User: The target is the bacterial mRNA interferase MazF: MVKRGDIISAVLPGDYGKPRPVLVVQSDLFDQHPSVTVLPITSHMVDAPLFRLSLDPERTGLNRPSQVMIDKATTIARKRLVQPIGRMPEDDMLRLNRLLAVFMGIVT
The starting binder is a nanobody: QVQLQESGGGLVQAGGSLRLSCAASGNISRRDDVGWYRQAPGKERELVAGIFRGGFLNYADSVKGRFTISRDNAKNTVYLQMNSLKPEDTAVYYCAVDRDWASPFGSDDSYWGQGTQVTVSS

The predicted pose of the binder on its target:
Amino acid sequence: MVKRGDIISAVLPGDYGKPRPVLVVQSDLFDQHPSVTVLPITSHMVDAPLFRLSLDPERTGLNRPSQVMIDKATTIARKRLVQPIGRMPEDDMLRLNRLLAVFMGIVT
Amino acid sequence: QVQLQESGGGLVQAGGSLRLSCAASGNISRRDDVGWYRQAPGKERELVAGIFRGGFLNYADSVKGRFTISRDNAKNTVYLQMNSLKPEDTAVYYCAVDRDWASPFGSDDSYWGQGTQVTVSS
């Protein structure tokens, strides 16, 4: 069962069918919904701490330093999820929650 | 910086075979994702076959059992062996190298060849 905080490879628009890592951010309360909301993960590192959360490959199952893209939430069909990679550490997930809430305008 | 050049395309009858080659001008690491993509007229570009990190092979469902991707690290070359060709395989075939496996194409770490035409006649 796919859960919030899972890191999974998925096929996104613009990738021509190539699977890439994403972070599941949809609440587990909606695990029966036919789609899932995710944040892309990239190894193209930029210094943008309001929009990027850096991840340690040793703790996440990624093969190199990477960043979650807070500003690129995308909803896809669950069938586009391809292969499990790993899971977000709890402390990173707390930081992610704060960044996402700010980006989405839930908090100030 | 990597420059890629495809070769081996052409006209072939249905049921025939072709072998595409992709020569790279820069080093391709074993950690880089390499792949063949194709684009038929009026269709979006699609992954045909890829060699991903860890040696993971991924094929489009439409080509499984007929196409084989391989690489020769000594020659810095990626190959696509195409057997039992069908008219539906007609497309421009592109080689791609992607050092940033975690981001959309268009980053500084993604490279494409110019493409080679494959035409399969009935």
């Amino acid at each position: 069962m796919v859960k919030r905080g899972d890191i999974i490879s998925a096929v996104l628009p613009g990738d021509y069918g190539k699977p890439r890592p994403v972070l599941v951010v949809q609440s587990d309360l909606f695990d029966q919904h036919p789609s899932v909301t995710v944040l892309p993960i990239t190894s193209h590192m930029v210094d943008a701490p309001l929009f990027r959360l850096s991840l340690d490959p040793e703790r996440t199952g990624l093969n190199r330093p990477s960043q979650v893209m807070i500003d690129k939430a995308t909803t896809i069909a669950r069938k586009r999820l391809v292969q499990p990679i790993g899971r977000m550490p709890e402390d990173d997930m707390l930081r992610l929650n704060r960044l996402l809430a700010v980006f989405m305008g839930i908090v100030t | 910086q990597v420059q890629l050049q495809e070769s081996g395309g052409g006209l072939v009858q249905a049921g025939g075979s072709l072998r595409l080659s992709c020569a790279a001008s820069g080093n391709i690491s074993r950690r880089d994702d390499v792949g063949w993509y194709r684009q038929a007229p009026g269709k979006e570009r699609e992954l045909v076959a890829g060699i991903f990190r860890g040696g993971f092979l991924n094929y489009a469902d439409s080509v499984k059992g007929r196409f084989t991707i391989s690489r020769d690290n000594a020659k810095n070359t990626v190959y696509l062996q195409m057997n039992s060709l069908k008219p539906e395989d007609t497309a421009v075939y592109y080689c791609a190298v992607d050092r940033d496996w975690a981001s959309p194409f268009g980053s500084d770490d993604s490279y494409w060849g110019q493409g080679t035409q494959v035409t399969v006649s009935s």
Where do they meet?

Reply: The site spans target strands and loops, including D15 to P21, T42 to H44 and L62 to R64. The binder's CDR3 lies across these stretches, while its framework residues Y37, R45 and W112 gather around the target's Y16. Numbering is sequential along each chain, with no antibody scheme. Every effect described comes from how a model rates a predicted interface, so structures and outcomes alike are computed, not measured.

User: What happens with P to D at position 104?

Reply: Predicted affinity falls. This CDR3 proline only grazes the target's D15 and R20, and with aspartate the model finds no reliable pose. Proline's rigid ring may help shape the loop.

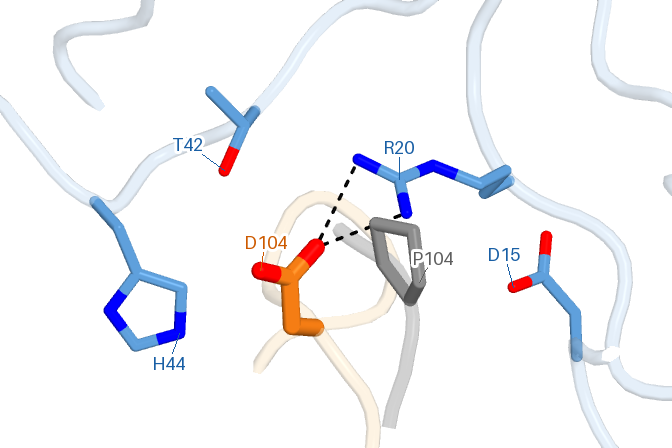
P to D at position 104 near target D15 and R20, with the old side chain gray, the new orange and target residues blue. These views use one predicted model apiece and draw its polar contacts as dashes; the text counts only contacts that most of the models share.

User: And A to S at position 102?

Reply: Predicted affinity decreases. The CDR3 alanine rests against the target's P21 and T42. The serine version has no dependable placement, so contacts cannot explain the drop.

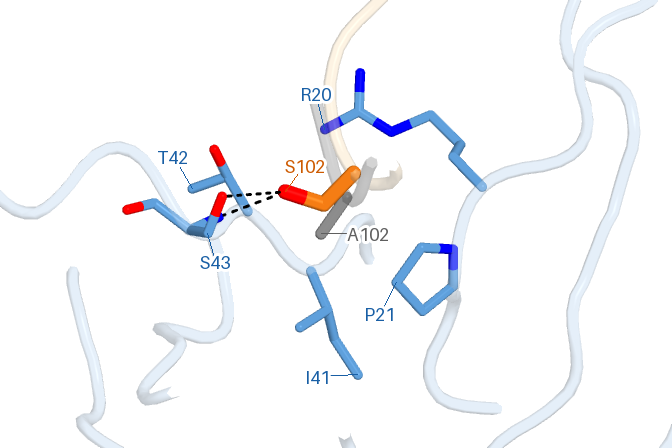
A to S at position 102, with target P21 and T42.

User: What about R to I at position 53 with W to Y at position 101?

Reply: Predicted affinity rises sharply, making this the best design so far. In CDR2, I53 gives up arginine's hydrogen bond to the target's N63 but lies against both N63 and I85. In CDR3, Y101 loses tryptophan's backbone bond to target R20, stays against P21, L62 and R64, and adds hydrogen bonds to S43 and N63. Tyrosine's ring and hydroxyl plausibly suit this partly polar patch, though the two mutations share the credit.

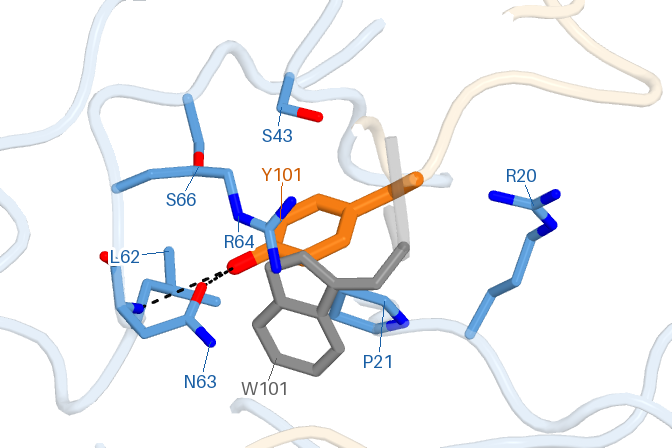
W to Y at position 101, with target P21, S43, L62, N63 and R64.

User: Building on that, F to I at position 56?

Reply: Predicted affinity falls. The CDR2 phenylalanine covers the target's V82 and Q83, whereas isoleucine reaches only Q83, and the binder's Y101 loses its bonds to target N63. A broad ring may span this strand better.

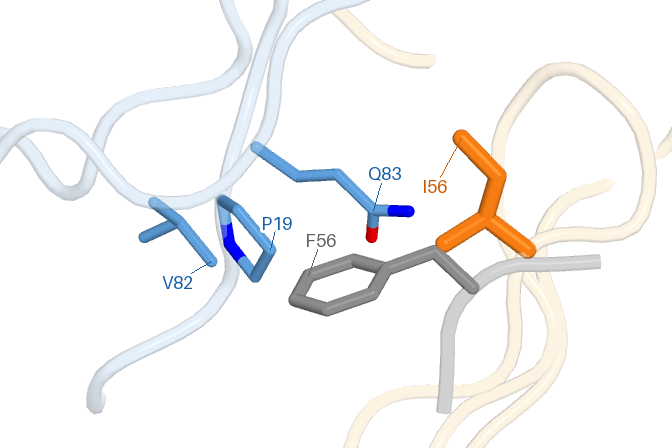
F to I at position 56, with target V82 and Q83.

User: How does S to M at position 107 fare?

Reply: It lowers predicted affinity. This CDR3 serine has no lasting target contact. Methionine reaches the target's H44, but the binder's Y101 loses contact with target L62 and a bond to the N63 backbone, perhaps a poor trade.

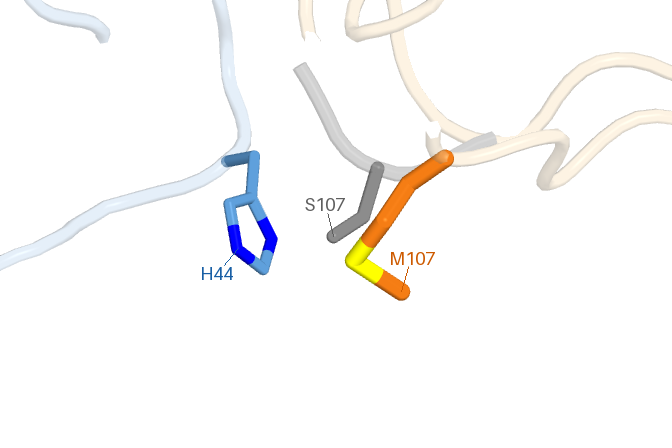
S to M at position 107, with target H44.

User: Take R to K at position 31, I to G at position 53, D to N at position 98 and Y to W at position 101.

Reply: Predicted affinity falls steeply, and no trustworthy pose remains. Before, the binder's R31, in CDR1, bonds through its backbone to target N63 and R64, I53 and Y101 provide packing, and D98, in CDR3, forms a salt bridge with target K18. The damage cannot be assigned to any one mutation.

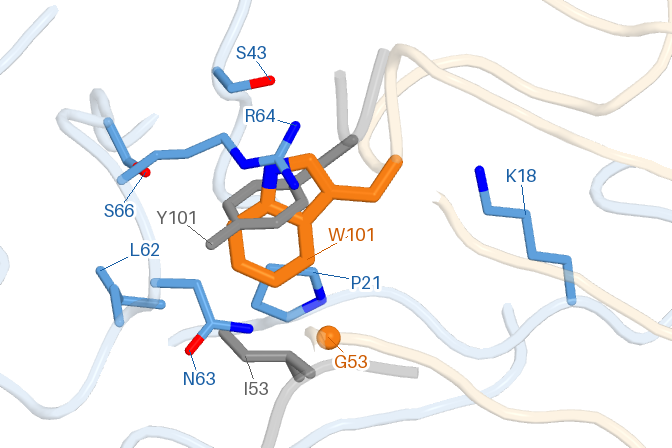
Y to W at position 101 and I to G at position 53, with target P21, L62 and N63.

User: What does S to G at position 107 do?

Reply: Predicted affinity decreases. Neither residue holds a contact with the target, so the interface offers no explanation. Serine may support the CDR3 conformation in a way glycine and methionine do not.

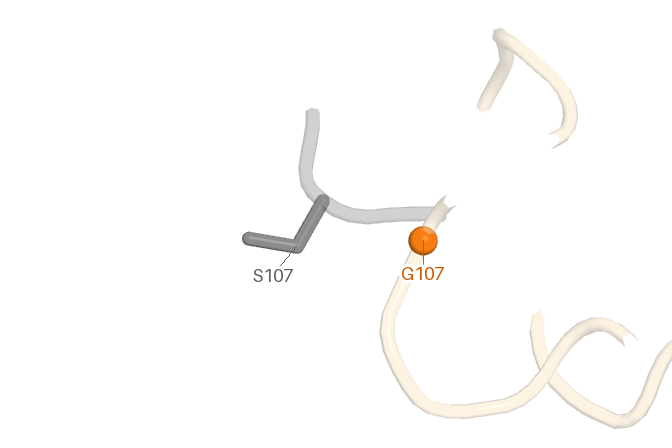
S to G at position 107, with the old binder overlaid on the new pose and no target residue close enough to draw.

User: Next, R to D at position 31, G to R at position 55, A to S at position 102 and F to L at position 105?

Reply: Predicted affinity increases, and all four are carried forward. The binder's D31 keeps the backbone bonds to target N63 and R64. In CDR2, R55 bonds to the target backbone at G61 and I85, where glycine made no steady contact. S102 hydrogen-bonds to target T42, and L105, in CDR3, settles against Y16 and K18, which phenylalanine had stopped engaging. Serine at 102 alone lowered predicted affinity in the starting design, so it either depends on its surroundings or is outweighed here.

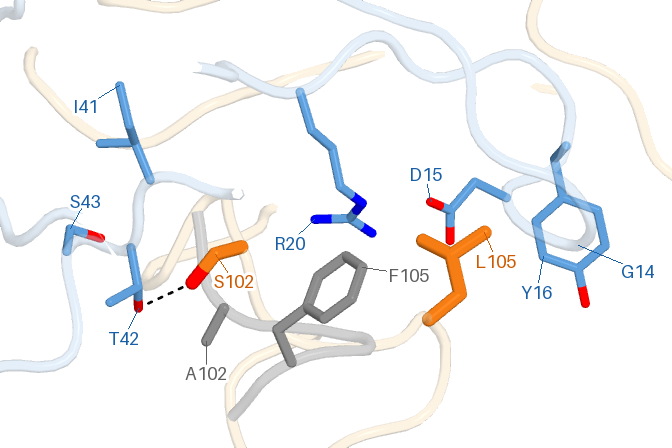
A to S at position 102 and F to L at position 105, with target Y16, R20 and T42.

User: And D to L at position 32 with D to H at position 33?

Reply: Predicted affinity falls. Binder position 32, in CDR1, only skims the target either way. H33 lies against the target's K18 and P19 but lacks aspartate's salt bridge to K18, a likely cost.

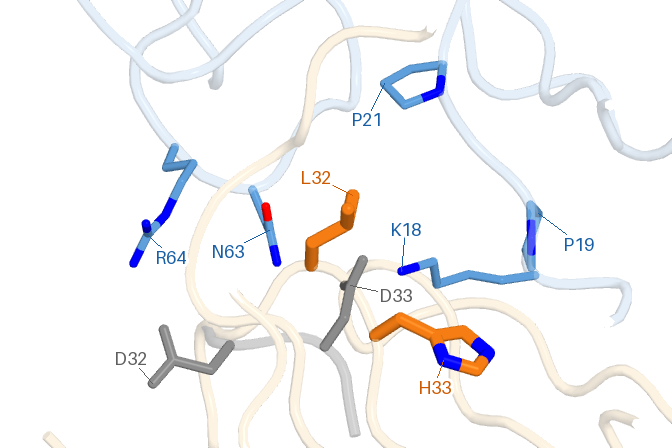
D to H at position 33 and D to L at position 32, with target K18, P19 and R64.

User: What about I to Y at position 53 with R to H at position 55?

Reply: The pair decreases predicted affinity. Y53 leaves the target's L62 and N63 for S9, R20 and I85, and bonds to the backbone of P19 and R20. The shorter H55 loses arginine's bonds, and the binder's D33 loses its salt bridge to target K18. The new contacts apparently do not repay those losses.

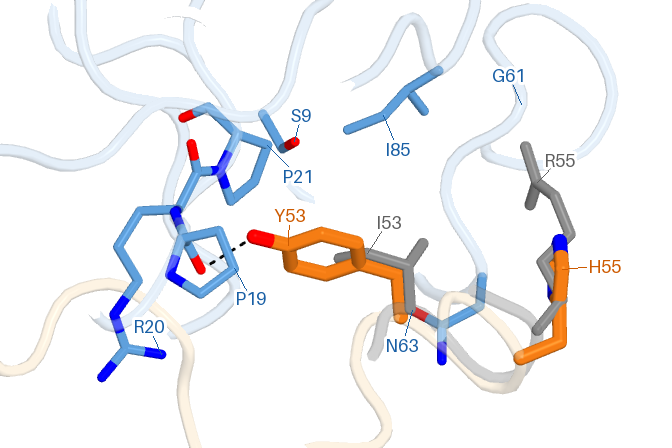
I to Y at position 53 and R to H at position 55, with target P19, R20, G61 and I85.

User: Suppose we take F to Q at position 56 and R to W at position 99.

Reply: Predicted affinity falls. Q56 stays on the target's Q83 and bonds to the P84 backbone, but leaves I85. W99, in CDR3, keeps the backbone bond to target R64 and adds one to S43. Losing the ring at 56 may again matter, though this step does not isolate it.

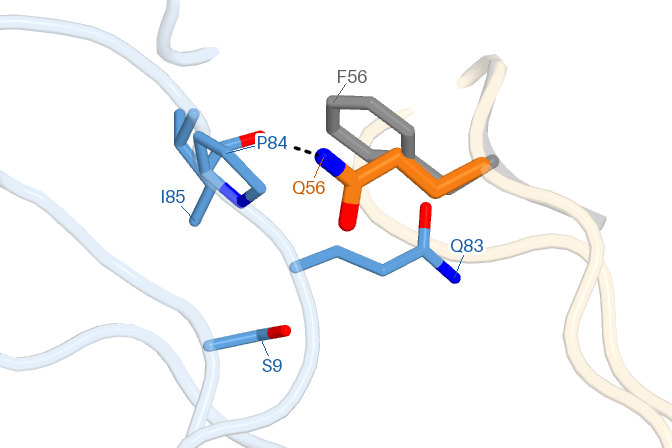
F to Q at position 56, with target Q83, P84 and I85.

User: D to S at position 33 with L to I at position 105?

Reply: Here predicted affinity decreases. I105 touches the target's Y16 and K18 as leucine does, while S33 loses hold of K18 entirely. The missing charge pair is the likelier cause.

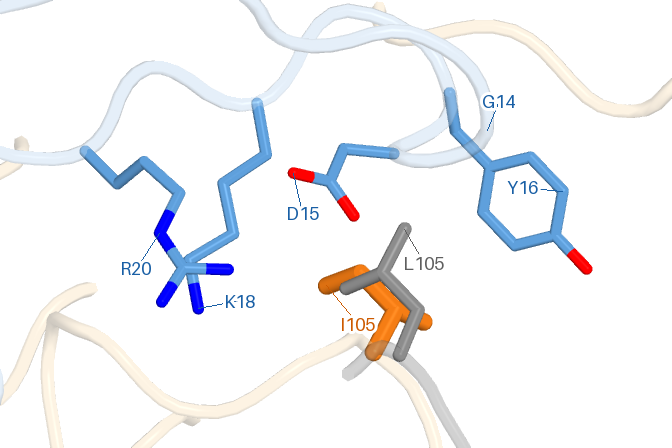
L to I at position 105, with target Y16 and K18.

User: What about D to G at position 32 alone?

Reply: Predicted affinity is essentially unchanged, and the best design so far keeps aspartate. Both residues merely brush the target's R64, suggesting this side chain contributes little.

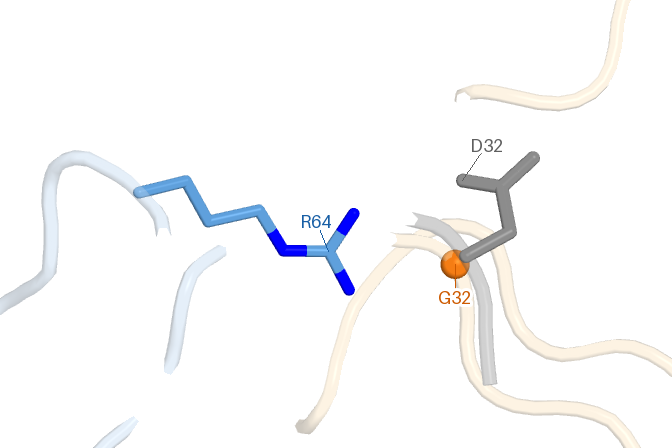
D to G at position 32, with target R64.

User: And D to F at position 33 with R to S at position 99?

Reply: Predicted affinity decreases sharply. F33 lies against the target's K18 but cannot pair with its charge, and the binder's F52 slips off K18. S99 retains the backbone bond to target R64. The lost salt bridge probably contributes, but may not explain so large a fall.

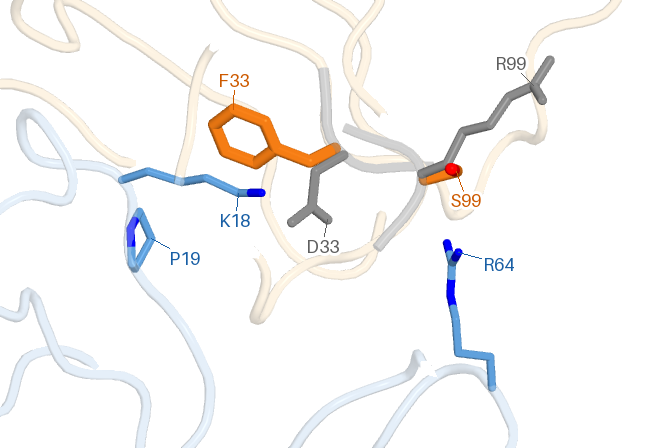
D to F at position 33 and R to S at position 99, with target K18 and R64.

User: How about N to R at position 58?

Reply: Predicted affinity rises, giving a new best design so far. The CDR2 asparagine hardly reaches the target's P19 and V82, while arginine rests against both. Its long hydrocarbon stem probably suits these nonpolar residues, enough to outweigh the binder's R55 losing its bond to target I85.

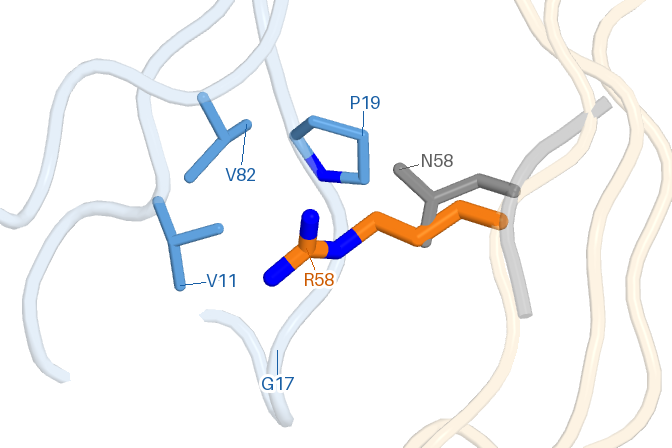
N to R at position 58, with target P19 and V82.

User: Now D to Y at position 31, D to N at position 98, Y to W at position 101 and S to A at position 102?

Reply: Together they lower predicted affinity. Y31 loses the backbone bonds to target N63 and R64, and N98 loses the salt bridge to K18. W101 packs more widely but drops the hydrogen bond tyrosine now makes to target S66, and A102 cannot bond to T42. Extra packing seems not to replace these polar links.

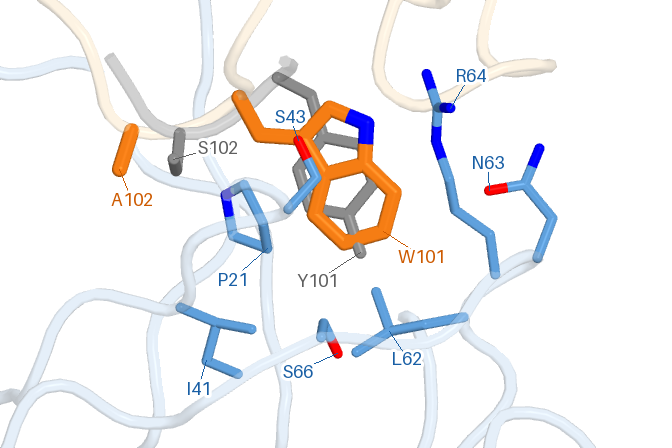
Y to W at position 101 and S to A at position 102, with target P21, S43 and S66.

User: What follows from D to L at position 33 with L to Y at position 105?

Reply: Predicted affinity falls. D33 by now forms salt bridges with the target's K18 and R64, whereas leucine only leans on K18. Y105 loses leucine's contacts with target Y16 and K18. Either loss could be responsible.

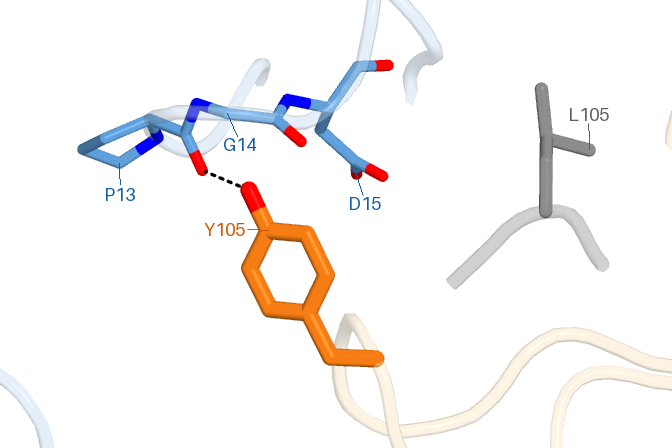
L to Y at position 105 near target P13, G14 and D15, with the old binder overlaid on the new pose.

User: And D to E at position 108?

Reply: Predicted affinity holds about level, so the mutation is not kept. This CDR3 position retains its charge and has no stable target contact either way.

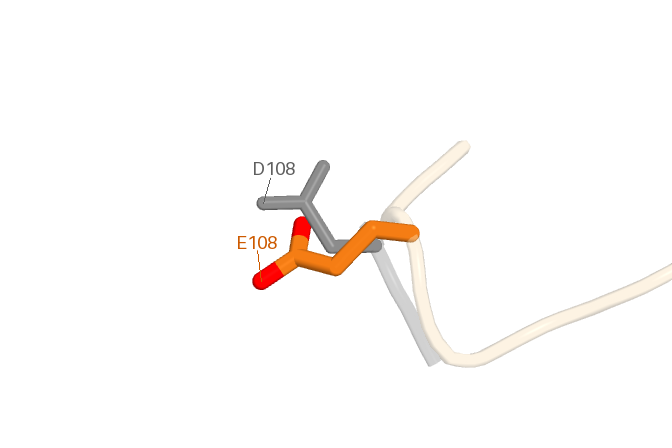
D to E at position 108, with no target residue close enough to draw.

User: What about D to E at position 32, D to E at position 98, Y to V at position 101 and S to L at position 102?

Reply: Predicted affinity decreases. E32 still just grazes the target's R64, and E98 keeps the salt bridge to K18 while adding one to R20. However, the small V101 loses tyrosine's contacts with target R64 and S66, and L102 packs beside I41 and T42 but loses serine's backbone bond to R20. Those losses are the likelier explanation.

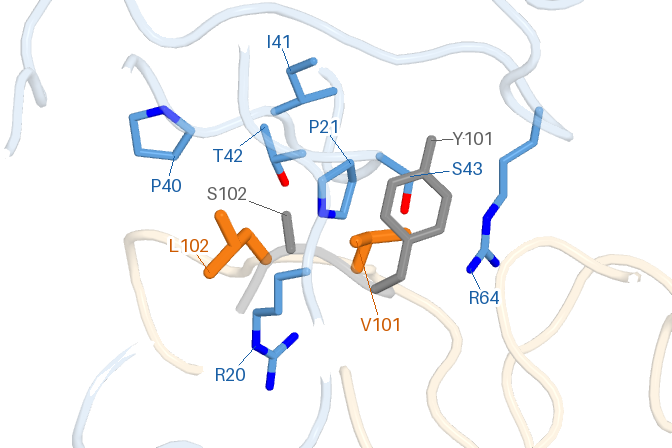
Y to V at position 101 and S to L at position 102, with target R20, T42 and R64.

User: Which design is best overall, and what does this target want?

Reply: The best carries D31, I53, R55, R58, Y101, S102 and L105. Its modelled interface is confident, and its predicted affinity rises far above the start: QVQLQESGGGLVQAGGSLRLSCAASGNISRDDDVGWYRQAPGKERELVAGIFIGRFLRYADSVKGRFTISRDNAKNTVYLQMNSLKPEDTAVYYCAVDRDYSSPLGSDDSYWGQGTQVTVSS

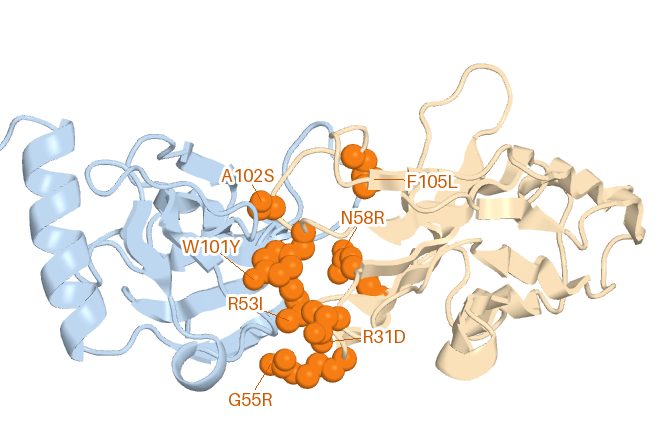
The final complex, with the target pale blue, the binder pale orange and side chains that differ from the start as orange spheres.

The predictions favor acidic binder residues at 33 and 98, facing the target's K18. Every step replacing D33 lowers predicted affinity, though always alongside another mutation. In CDR3 they favor tyrosine at 101 for packing and hydrogen bonding, flanked by D100 and S102 bonding to target T42, with leucine at 105 against Y16 and K18. The framework's contacts around target Y16 persist but are untested.

In CDR2, the favored set is isoleucine at 53 against target P21 and L62, arginine at 55 reaching the G61 backbone, an aromatic ring at 56 over Q83 and I85, and a long arginine at 58 across P19 and V82. Of the retained mutations, only the one at 58 shows a gain on its own.

Binder positions 32 and 108 appear tolerant. The predictions argue against removing the charges facing target K18, giving up the rings at 56 and 101, or replacing P104 and S107, which seem to matter despite having little contact with the target.